The target is a bacterial protein containing a SnoaL-like domain, and the sequence here may cover only that domain.

Target sequence: MTDEQLLGIWNTYQDAWADVPVGERERLLAASVAADVVYTNPLNEGQGLGNLVKHVGGFQVQFPGAHFRTNKLLVQHGQLLAEWTMFNRDGSEFLTAHSYARFNEQGLLVHLAGFWKT

Starting minibinder, 80 residues: GPAQSFEKFLRLFELVERDPTPRARRMARILRRQAREIERLIRDGASDAAIDRAISYAFFLFTQYFPDSGTFDDYLAVVR

The predicted pose of the binder on its target:
């Protein structure tokens, strides 16, 4: 897959974190993330697309209307490094942080790791 | 305002601190660090906006520890 195609998959994944209906969230995640995904952050580690759907939904319950923008993106050898900003519903910035991701042979995200201070 | 938000945070922290599971112990360690920072901001006379941001960040960290909304909602329900 080209870098442009992989960027499109990352953007589809990022859109799933916004305030979208649960059916749309499920569709966006299924279109961008592998069923056997492993996802990590500074506090936790999880796996499986079904658990990721719940995780993203839980985030929206706590931060309703929050959304994300990728500021910088590097892709090489099926790996991705991103800097992104989380915004509050009103458009103010909440947090800028970083992620690493890896794509499988089908071009789906199979490993997701977020990095921020604790 | 910030006082009410911080009181809610402290009630959640208290419940997490009582849970002996390894997940809850890790969360309690992280939340304790956040509580100390929030207390410092209050003591140092920081603006309400700065204190609110610190409290919101602590809640953000809490959501990342619990991978689904069910676990977080269970904790909130007990706090009430």
């Amino acid at each position: 897959m080209t870098d442009e195609q992989l960027l499109g998959i990352w953007n589809t994944y990022q859109d799933a974190w916004a305030d979208v209906p649960v059916g749309e969230r499920e569709r966006l995640l299924a279109a961008s993330v592998a069923a056997d995904v492993v996802y990590t952050n500074p506090l936790n580690e999880g796996q499986g697309l079904g658990n990721l759907v719940k995780h993203v939904g839980g985030f929206q319950v706590q931060f309703p209307g929050a959304h994300f923008r990728t500021n910088k993106l590097l892709v090489q050898h099926g790996q991705l490094l991103a800097e992104w900003t989380m915004f509050n519903r009103d458009g103010s910035e909440f947090l800028t942080a970083h992620s690493y991701a890896r794509f499988n042979e089908q071009g789906l995200l199979v490993h997701l790791a977020g990095f921020w201070k604790t | 305002g910030p006082a009410q938000s911080f009181e809610k945070f402290l009630r959640l922290f208290e419940l997490v601190e009582r849970d002996p599971t390894p997940r809850a112990r890790r969360m309690a360690r992280i939340l304790r660090r956040q509580a100390r920072e929030i207390e410092r901001l209050i003591r140092d006379g920081a603006s309400d906006a700065a204190i609110d941001r610190a409290i919101s960040y602590a809640f953000f960290l809490f959501t990342q520890y619990f991978p689904d909304s069910g676990t977080f909602d269970d904790y909130l329900a007990v706090v009430r």

The site on the target includes a helical stretch from Asn51 to Gln62, strand residues such as Met86, Phe94 and Leu95, a loop carrying Asn41, Leu43 and Asn44, and the tail from Trp116 to Thr118. Every structure and every verdict on binding below is computed, not measured. Mutated residues always belong to the binder.

## Mutant 1: Thr63 to Val

Thr63, on helix 3, rests against the target's Gln62 and Phe63. In simulations of the complex, the Val variant is predicted to bind more favorably than the starting design, and it becomes the best design so far. Val63 contacts the target's Phe59 and Gln62. Swapping a hydroxyl for a methyl preserves the shape and probably suits the aromatic surroundings.

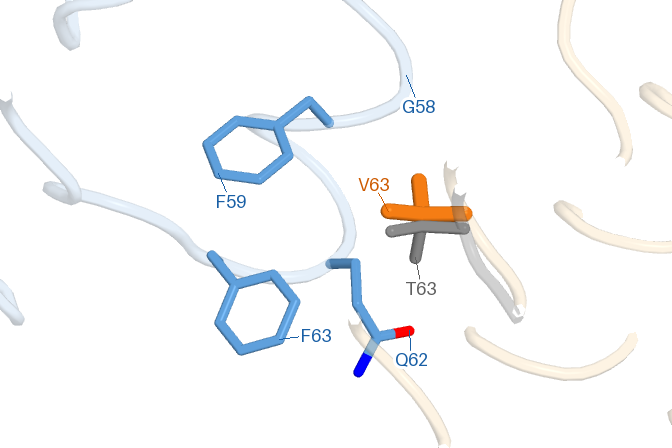
Thr63 to Val, with the old side chain gray, the new one orange, and target Gly58, Phe59, Gln62 and Phe63 blue. Throughout, dashed lines are the polar contacts of just the one model drawn; some don't hold up in repeat predictions, and the text doesn't count them.

## Mutant 2: Met27 to Trp, Gln64 to Trp, Asp68 to Trp

Met27 touches the target's Leu43, Gln64 hydrogen bonds to its Asn41, Asn44 and His55, and Asp68 only skims the surface. Once all three are Trp, predicted affinity is much lower, and the mutant is dropped. No reliable bound structure emerges. Excess bulk and the loss of Gln64's polar side chain are both plausible causes.

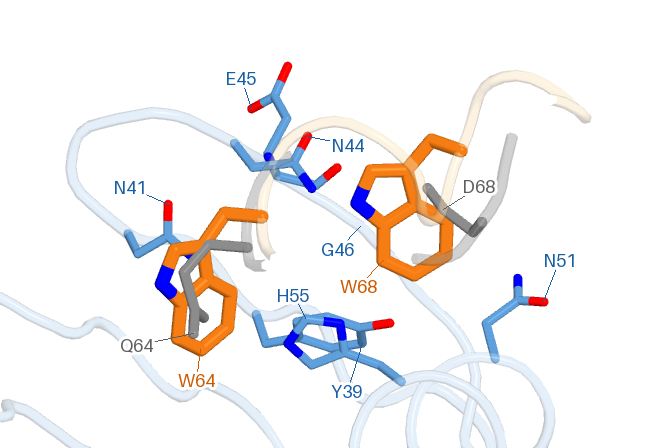
Gln64 to Trp and Asp68 to Trp, with target residues including Asn41, Asn44 and His55.

## Mutant 3: Phe60 to Trp, Val63 to Met

Phe60 sits among the target's Phe59, Phe63, Met86, Phe94, Leu95 and Trp116, with Val63 close by. Predicted binding is diminished by this pair, so it is not kept. Trp60 reaches further, to target Phe68 and Trp84, and Met63 trades Gln62 for His55, while binder Gln64 loses its hydrogen bond to that histidine. The larger side chains may crowd an already filled space.

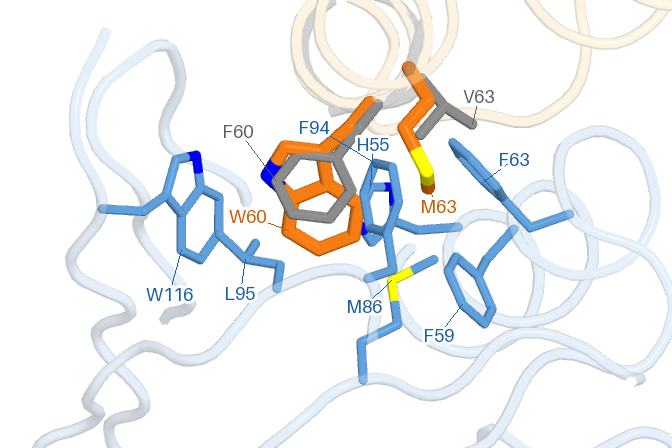
Phe60 to Trp and Val63 to Met, with target His55, Phe59, Phe63, Met86, Phe94, Leu95 and Trp116.

## Mutant 4: Gln64 to Glu, Tyr75 to Leu

Besides its hydrogen bonds, Gln64 lies against the target's Leu43 and Trp116. Tyr75, on helix 4, hydrogen bonds to target Gln62. Introduced together, these mutations are a large setback for modelled binding and are discarded. The complex cannot be placed with confidence. Glu puts a charge beside nonpolar groups and Leu cannot replace Tyr's hydrogen bond, so either could be responsible.

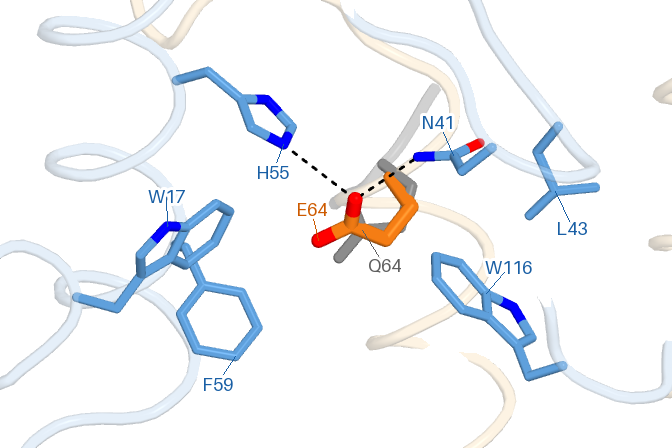
Gln64 to Glu, with target Trp17, Asn41, Leu43, His55, Phe59 and Trp116.

## Mutant 5: Gln34 to His, Tyr65 to Ala, Phe72 to His

Gln34 hydrogen bonds to the backbone of the target's Thr118, Tyr65 grazes its Leu43 and Asn44, and Phe72 lies on its Gly58. Relative to the best design so far, computed affinity is raised substantially, and all three mutations carry forward.

His34 keeps the hydrogen bond, Ala65 settles against Leu43, and His72 has no lasting contact. Binder Arg26 also reaches Leu43, while binder Leu61 shifts to Thr118. Removing the Tyr ring may let the target's loop sit closer, though no mutation is tested alone.

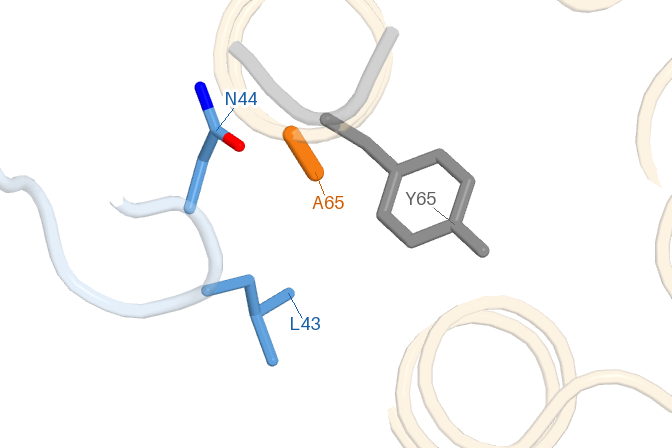
Tyr65 to Ala, with target Leu43 and Asn44.

## Mutant 6: Phe66 to Ser

Phe66, on helix 3, makes no consistent contact with the target. Modeling suggests that with Ser here the binder loses affinity, so Phe stays. Ser66 gains a backbone hydrogen bond to target Asn44, but neighboring Pro67 comes off target His55. Phe66 may support the binder's own shape at the end of this helix.

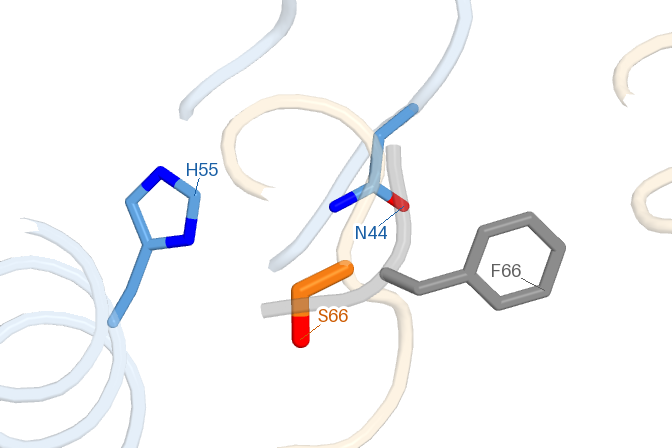
Phe66 to Ser, with target Asn44 and His55.

## Mutant 7: Arg53 to Lys

Arg53, earlier on helix 3, also lacks a regular partner on the target. In simulations, the Lys variant is predicted to bind about as favorably as the best design so far, which stays in place. Lys53 reaches target Phe94, but one flexible cation apparently serves as well as the other at this edge.

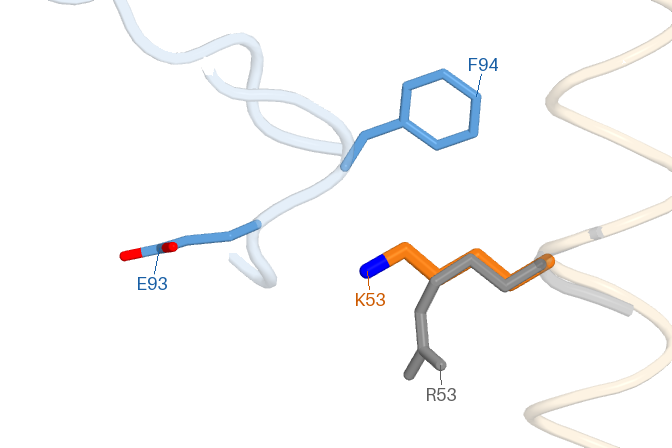
Arg53 to Lys, with target Glu93 and Phe94.

## Mutant 8: Arg23 to Phe, Arg26 to Lys, Met27 to Ile

On helix 2, Arg23 hydrogen bonds to the target's Asn44, while Arg26 and Met27 lean on its Leu43. With these mutations in the sequence, expected affinity is lower, and they are set aside. Phe23 touches Asn44 without a hydrogen bond, Lys26 merely brushes target Pro42, and Ile27 stays on Leu43. A looser hold on this loop is the likely cost.

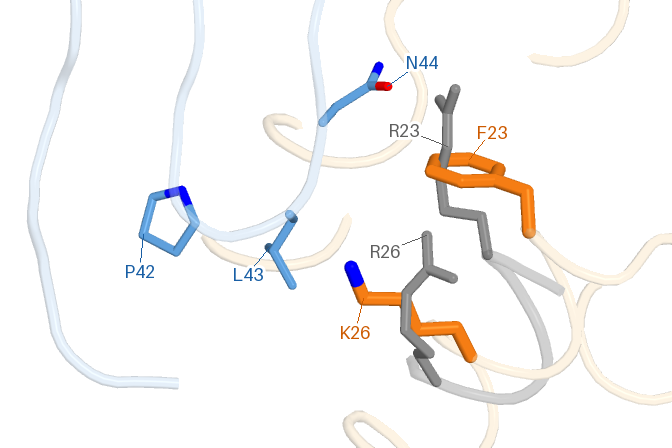
Arg23 to Phe and Arg26 to Lys, with target Pro42, Leu43 and Asn44.

## Mutant 9: Ile30 to Leu, Arg33 to Lys, Arg80 to Lys

Ile30 bridges the target's Leu43 and Thr118, Arg33 hydrogen bonds to the Thr118 backbone, and Arg80 touches target Val61. Predicted binding is diminished by these conservative swaps, and none is kept. Leu30 and Lys33 preserve their contacts, and only Lys80 lets go, so the contacts explain little.

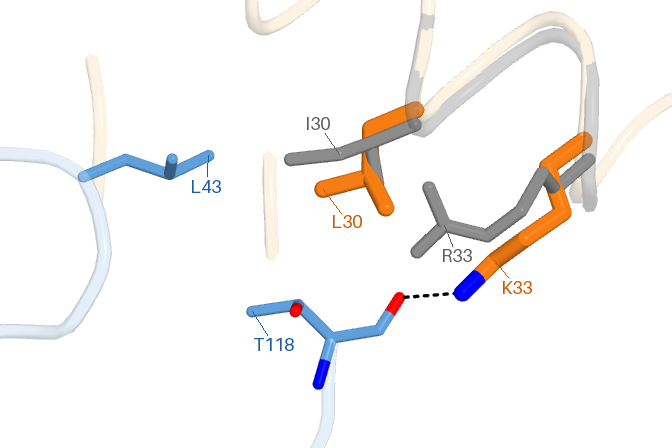
Ile30 to Leu and Arg33 to Lys, with target Leu43 and Thr118.

## Mutant 10: Ala65 to Val, Asp68 to Thr, Val79 to Tyr

Ala65 meets the target's Leu43, Asp68 grazes its Lys54, and Val79 touches its Gln62. This combination is a major setback for computed binding and goes no further. Val65 and Tyr79 keep the same partners, but Thr68 has none, and binder Pro67 loses target His55. Branching at position 65 may crowd the loop, although the other mutations could matter as much.

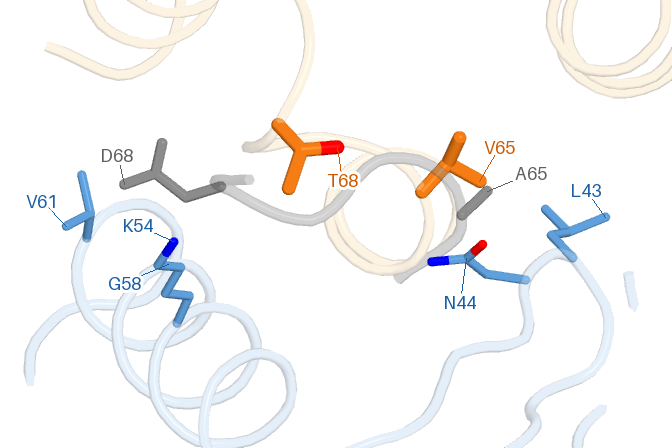
Ala65 to Val and Asp68 to Thr, with target Leu43, Asn44, Lys54, Gly58 and Val61.

## Mutant 11: Arg23 to Tyr, Phe59 to Ile, Val63 to Ile

Arg23 bonds to target Asn44, the binder's Phe59 rests on target Gln62, and Val63 touches both Gln62 and the target's own Phe59. Predicted affinity is sharply lowered, so the best design so far stands. Both isoleucines retain the old contacts, but Tyr23 disengages, and binder Arg26 and Pro67 slip off target Leu43 and His55. Losing the Arg23 hydrogen bond may again contribute.

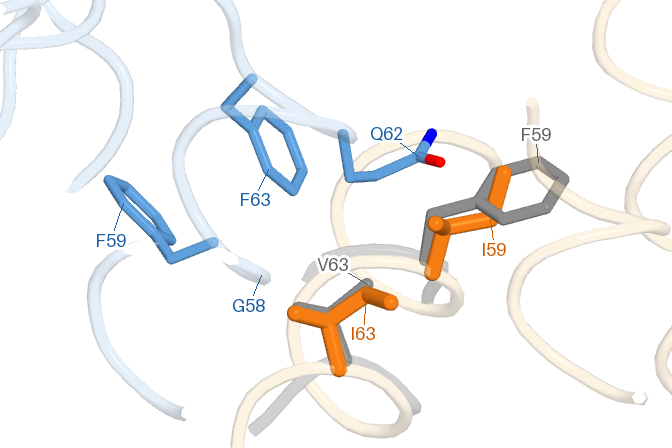
Val63 to Ile and Phe59 to Ile, with target Gly58, Phe59, Gln62 and Phe63.

## Mutant 12: Pro67 to Arg

Pro67, in the loop after helix 3, contacts the target's Asn44 and His55. Modeling suggests the binder loses affinity with Arg here, and the mutation is not adopted. Arg67 touches the same residues without adding a hydrogen bond, and binder Arg26 leaves target Leu43. A long, charged side chain may fit this spot poorly.

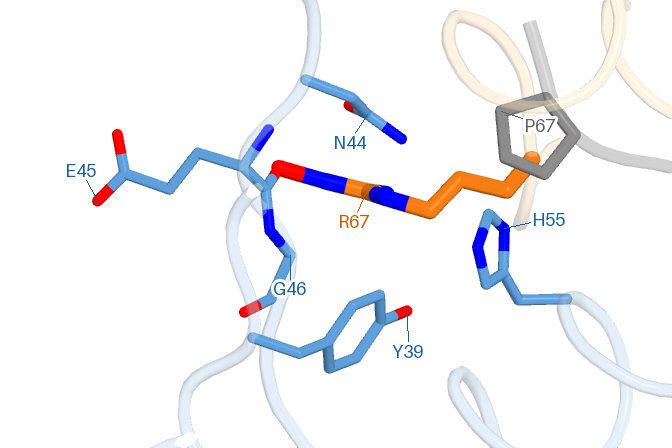
Pro67 to Arg, with target Tyr39, Asn44, Glu45, Gly46 and His55.

## Mutant 13: Ser56 to Arg

Ser56, on helix 3, sits against the target's Phe94. The Arg variant is expected to bind about as favorably as the best design so far, so Ser remains. Arg56 adds contact with target Phe63 and a hydrogen bond to target Asn88. The cost of ordering and desolvating a long side chain may cancel those gains.

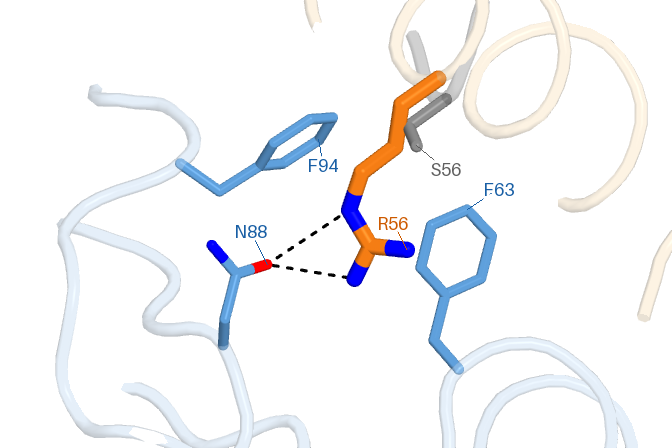
Ser56 to Arg, with target Phe63, Asn88 and Phe94.

## Mutant 14: Arg33 to Thr, Phe60 to Val, Leu61 to Val

Arg33 and Leu61 both engage the target's Thr118, and Phe60 fills the hydrophobic pocket. Once these mutations are in, predicted affinity is far lower, and the mutant is dropped. The binder docks differently, with Thr33 on target Pro42 and Thr118, Val61 on target Asn44, and Val60 out of contact. Val is probably too short to anchor the pocket, though its effect is not isolated.

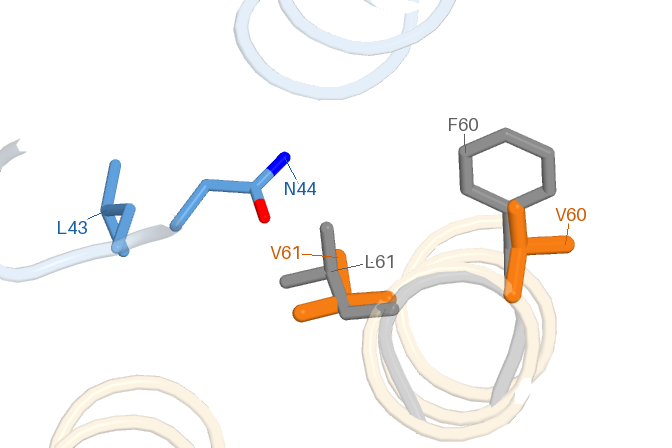
Phe60 to Val and Leu61 to Val, with the old binder laid onto the new pose and target Leu43 and Asn44 drawn.

## Mutant 15: Ala35 to Val, Ala65 to Phe

Ala35, on helix 2, has no stable target contact, while Ala65 meets target Leu43. Modelled binding is greatly diminished by the pair, which is left behind. Val35 still has no partner, Phe65 only skims target Leu43 and Asn44, and binder Arg26 loses Leu43. Together with the Tyr and Val results, this suggests position 65 has little room.

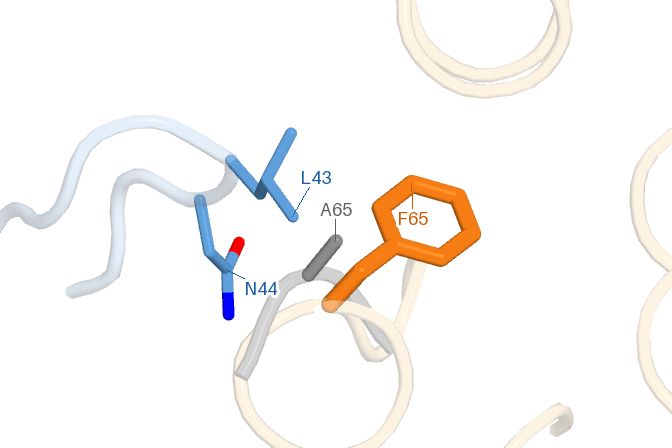
Ala65 to Phe, with target Leu43 and Asn44.

## Mutant 16: Asp52 to Gln, Pro67 to Ser

Asp52, on helix 3, does not engage the target, and Pro67 touches its Asn44 and His55. The two mutations are a predicted improvement for binding, giving a new best design so far.

Gln52 remains out of contact. Ser67 hydrogen bonds to both the side chain and backbone of target His55 and lies against Gly58. Binder Asp68 gains hydrogen bonds to target Tyr39 and Asn44, while Arg26 and Ala65 release target Leu43. A small polar residue probably lets this loop settle where Arg could not, but Gln52 may share the credit.

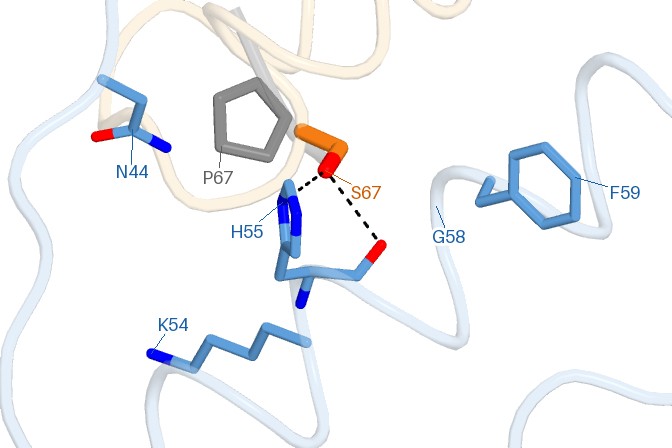
Pro67 to Ser, with target Asn44, Lys54, His55, Gly58 and Phe59.

## Mutant 17: Phe60 to Leu

Phe60 still occupies the pocket running from the target's Phe59 to its Trp116. With Leu alone substituted, computed affinity is lowered, and Phe is retained. Leu60 keeps target Phe59, Phe63, Met86 and Phe94 but misses Leu95 and Trp116, so it probably underfills the pocket.

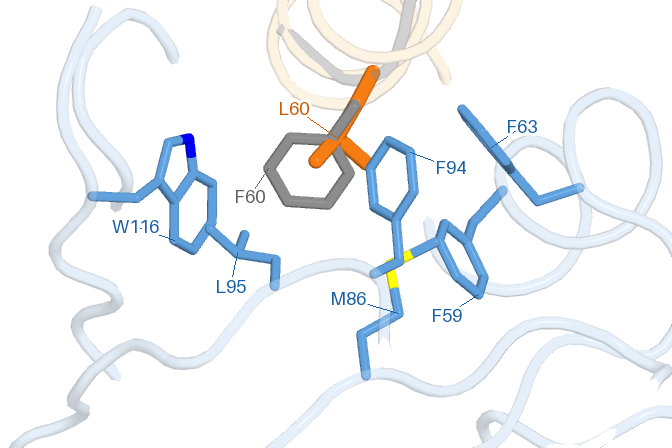
Phe60 to Leu, with target Phe59, Phe63, Met86, Phe94, Leu95 and Trp116.

## The final design

The best design overall is mutant 16, which carries Gln34 to His, Asp52 to Gln, Thr63 to Val, Tyr65 to Ala, Pro67 to Ser and Phe72 to His. It is predicted to bind far better than the start, with a confidently modelled interface.

Final sequence: GPAQSFEKFLRLFELVERDPTPRARRMARILRRHAREIERLIRDGASDAAIQRAISYAFFLFVQAFSDSGTHDDYLAVVR

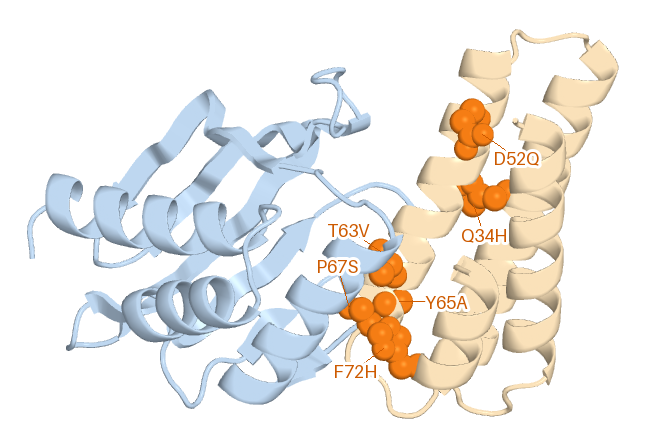
The whole final complex, with the target pale blue, the binder pale orange, and side chains that differ from the start as orange spheres.

The predictions favor a binder anchored by helix 3, with Phe60 in the target's hydrophobic pocket and compact, nonpolar Val63 beside it. Binder Tyr57 covers target Phe94 and Leu95 in both the starting and final designs, though it is never varied. Around this core, the predictions favor neutral Gln64 and small, polar Ser67 bonding to target His55, with Asp68 reaching target Tyr39 and Asn44. On helix 2, Arg23 holds target Asn44, Met27 and Ile30 cover target Leu43, and Arg33 and His34 bond to the Thr118 backbone. Much of this evidence comes from combined mutations.

The predictions argue against resizing Phe60, exceeding Ala at position 65, replacing Phe66 with Ser, putting Arg at 67, or trading Arg23 for an aromatic. Extra contacts from positions 53 and 56 bring no computed gain, so a close fit at the core looks more valuable than a longer reach at the rim.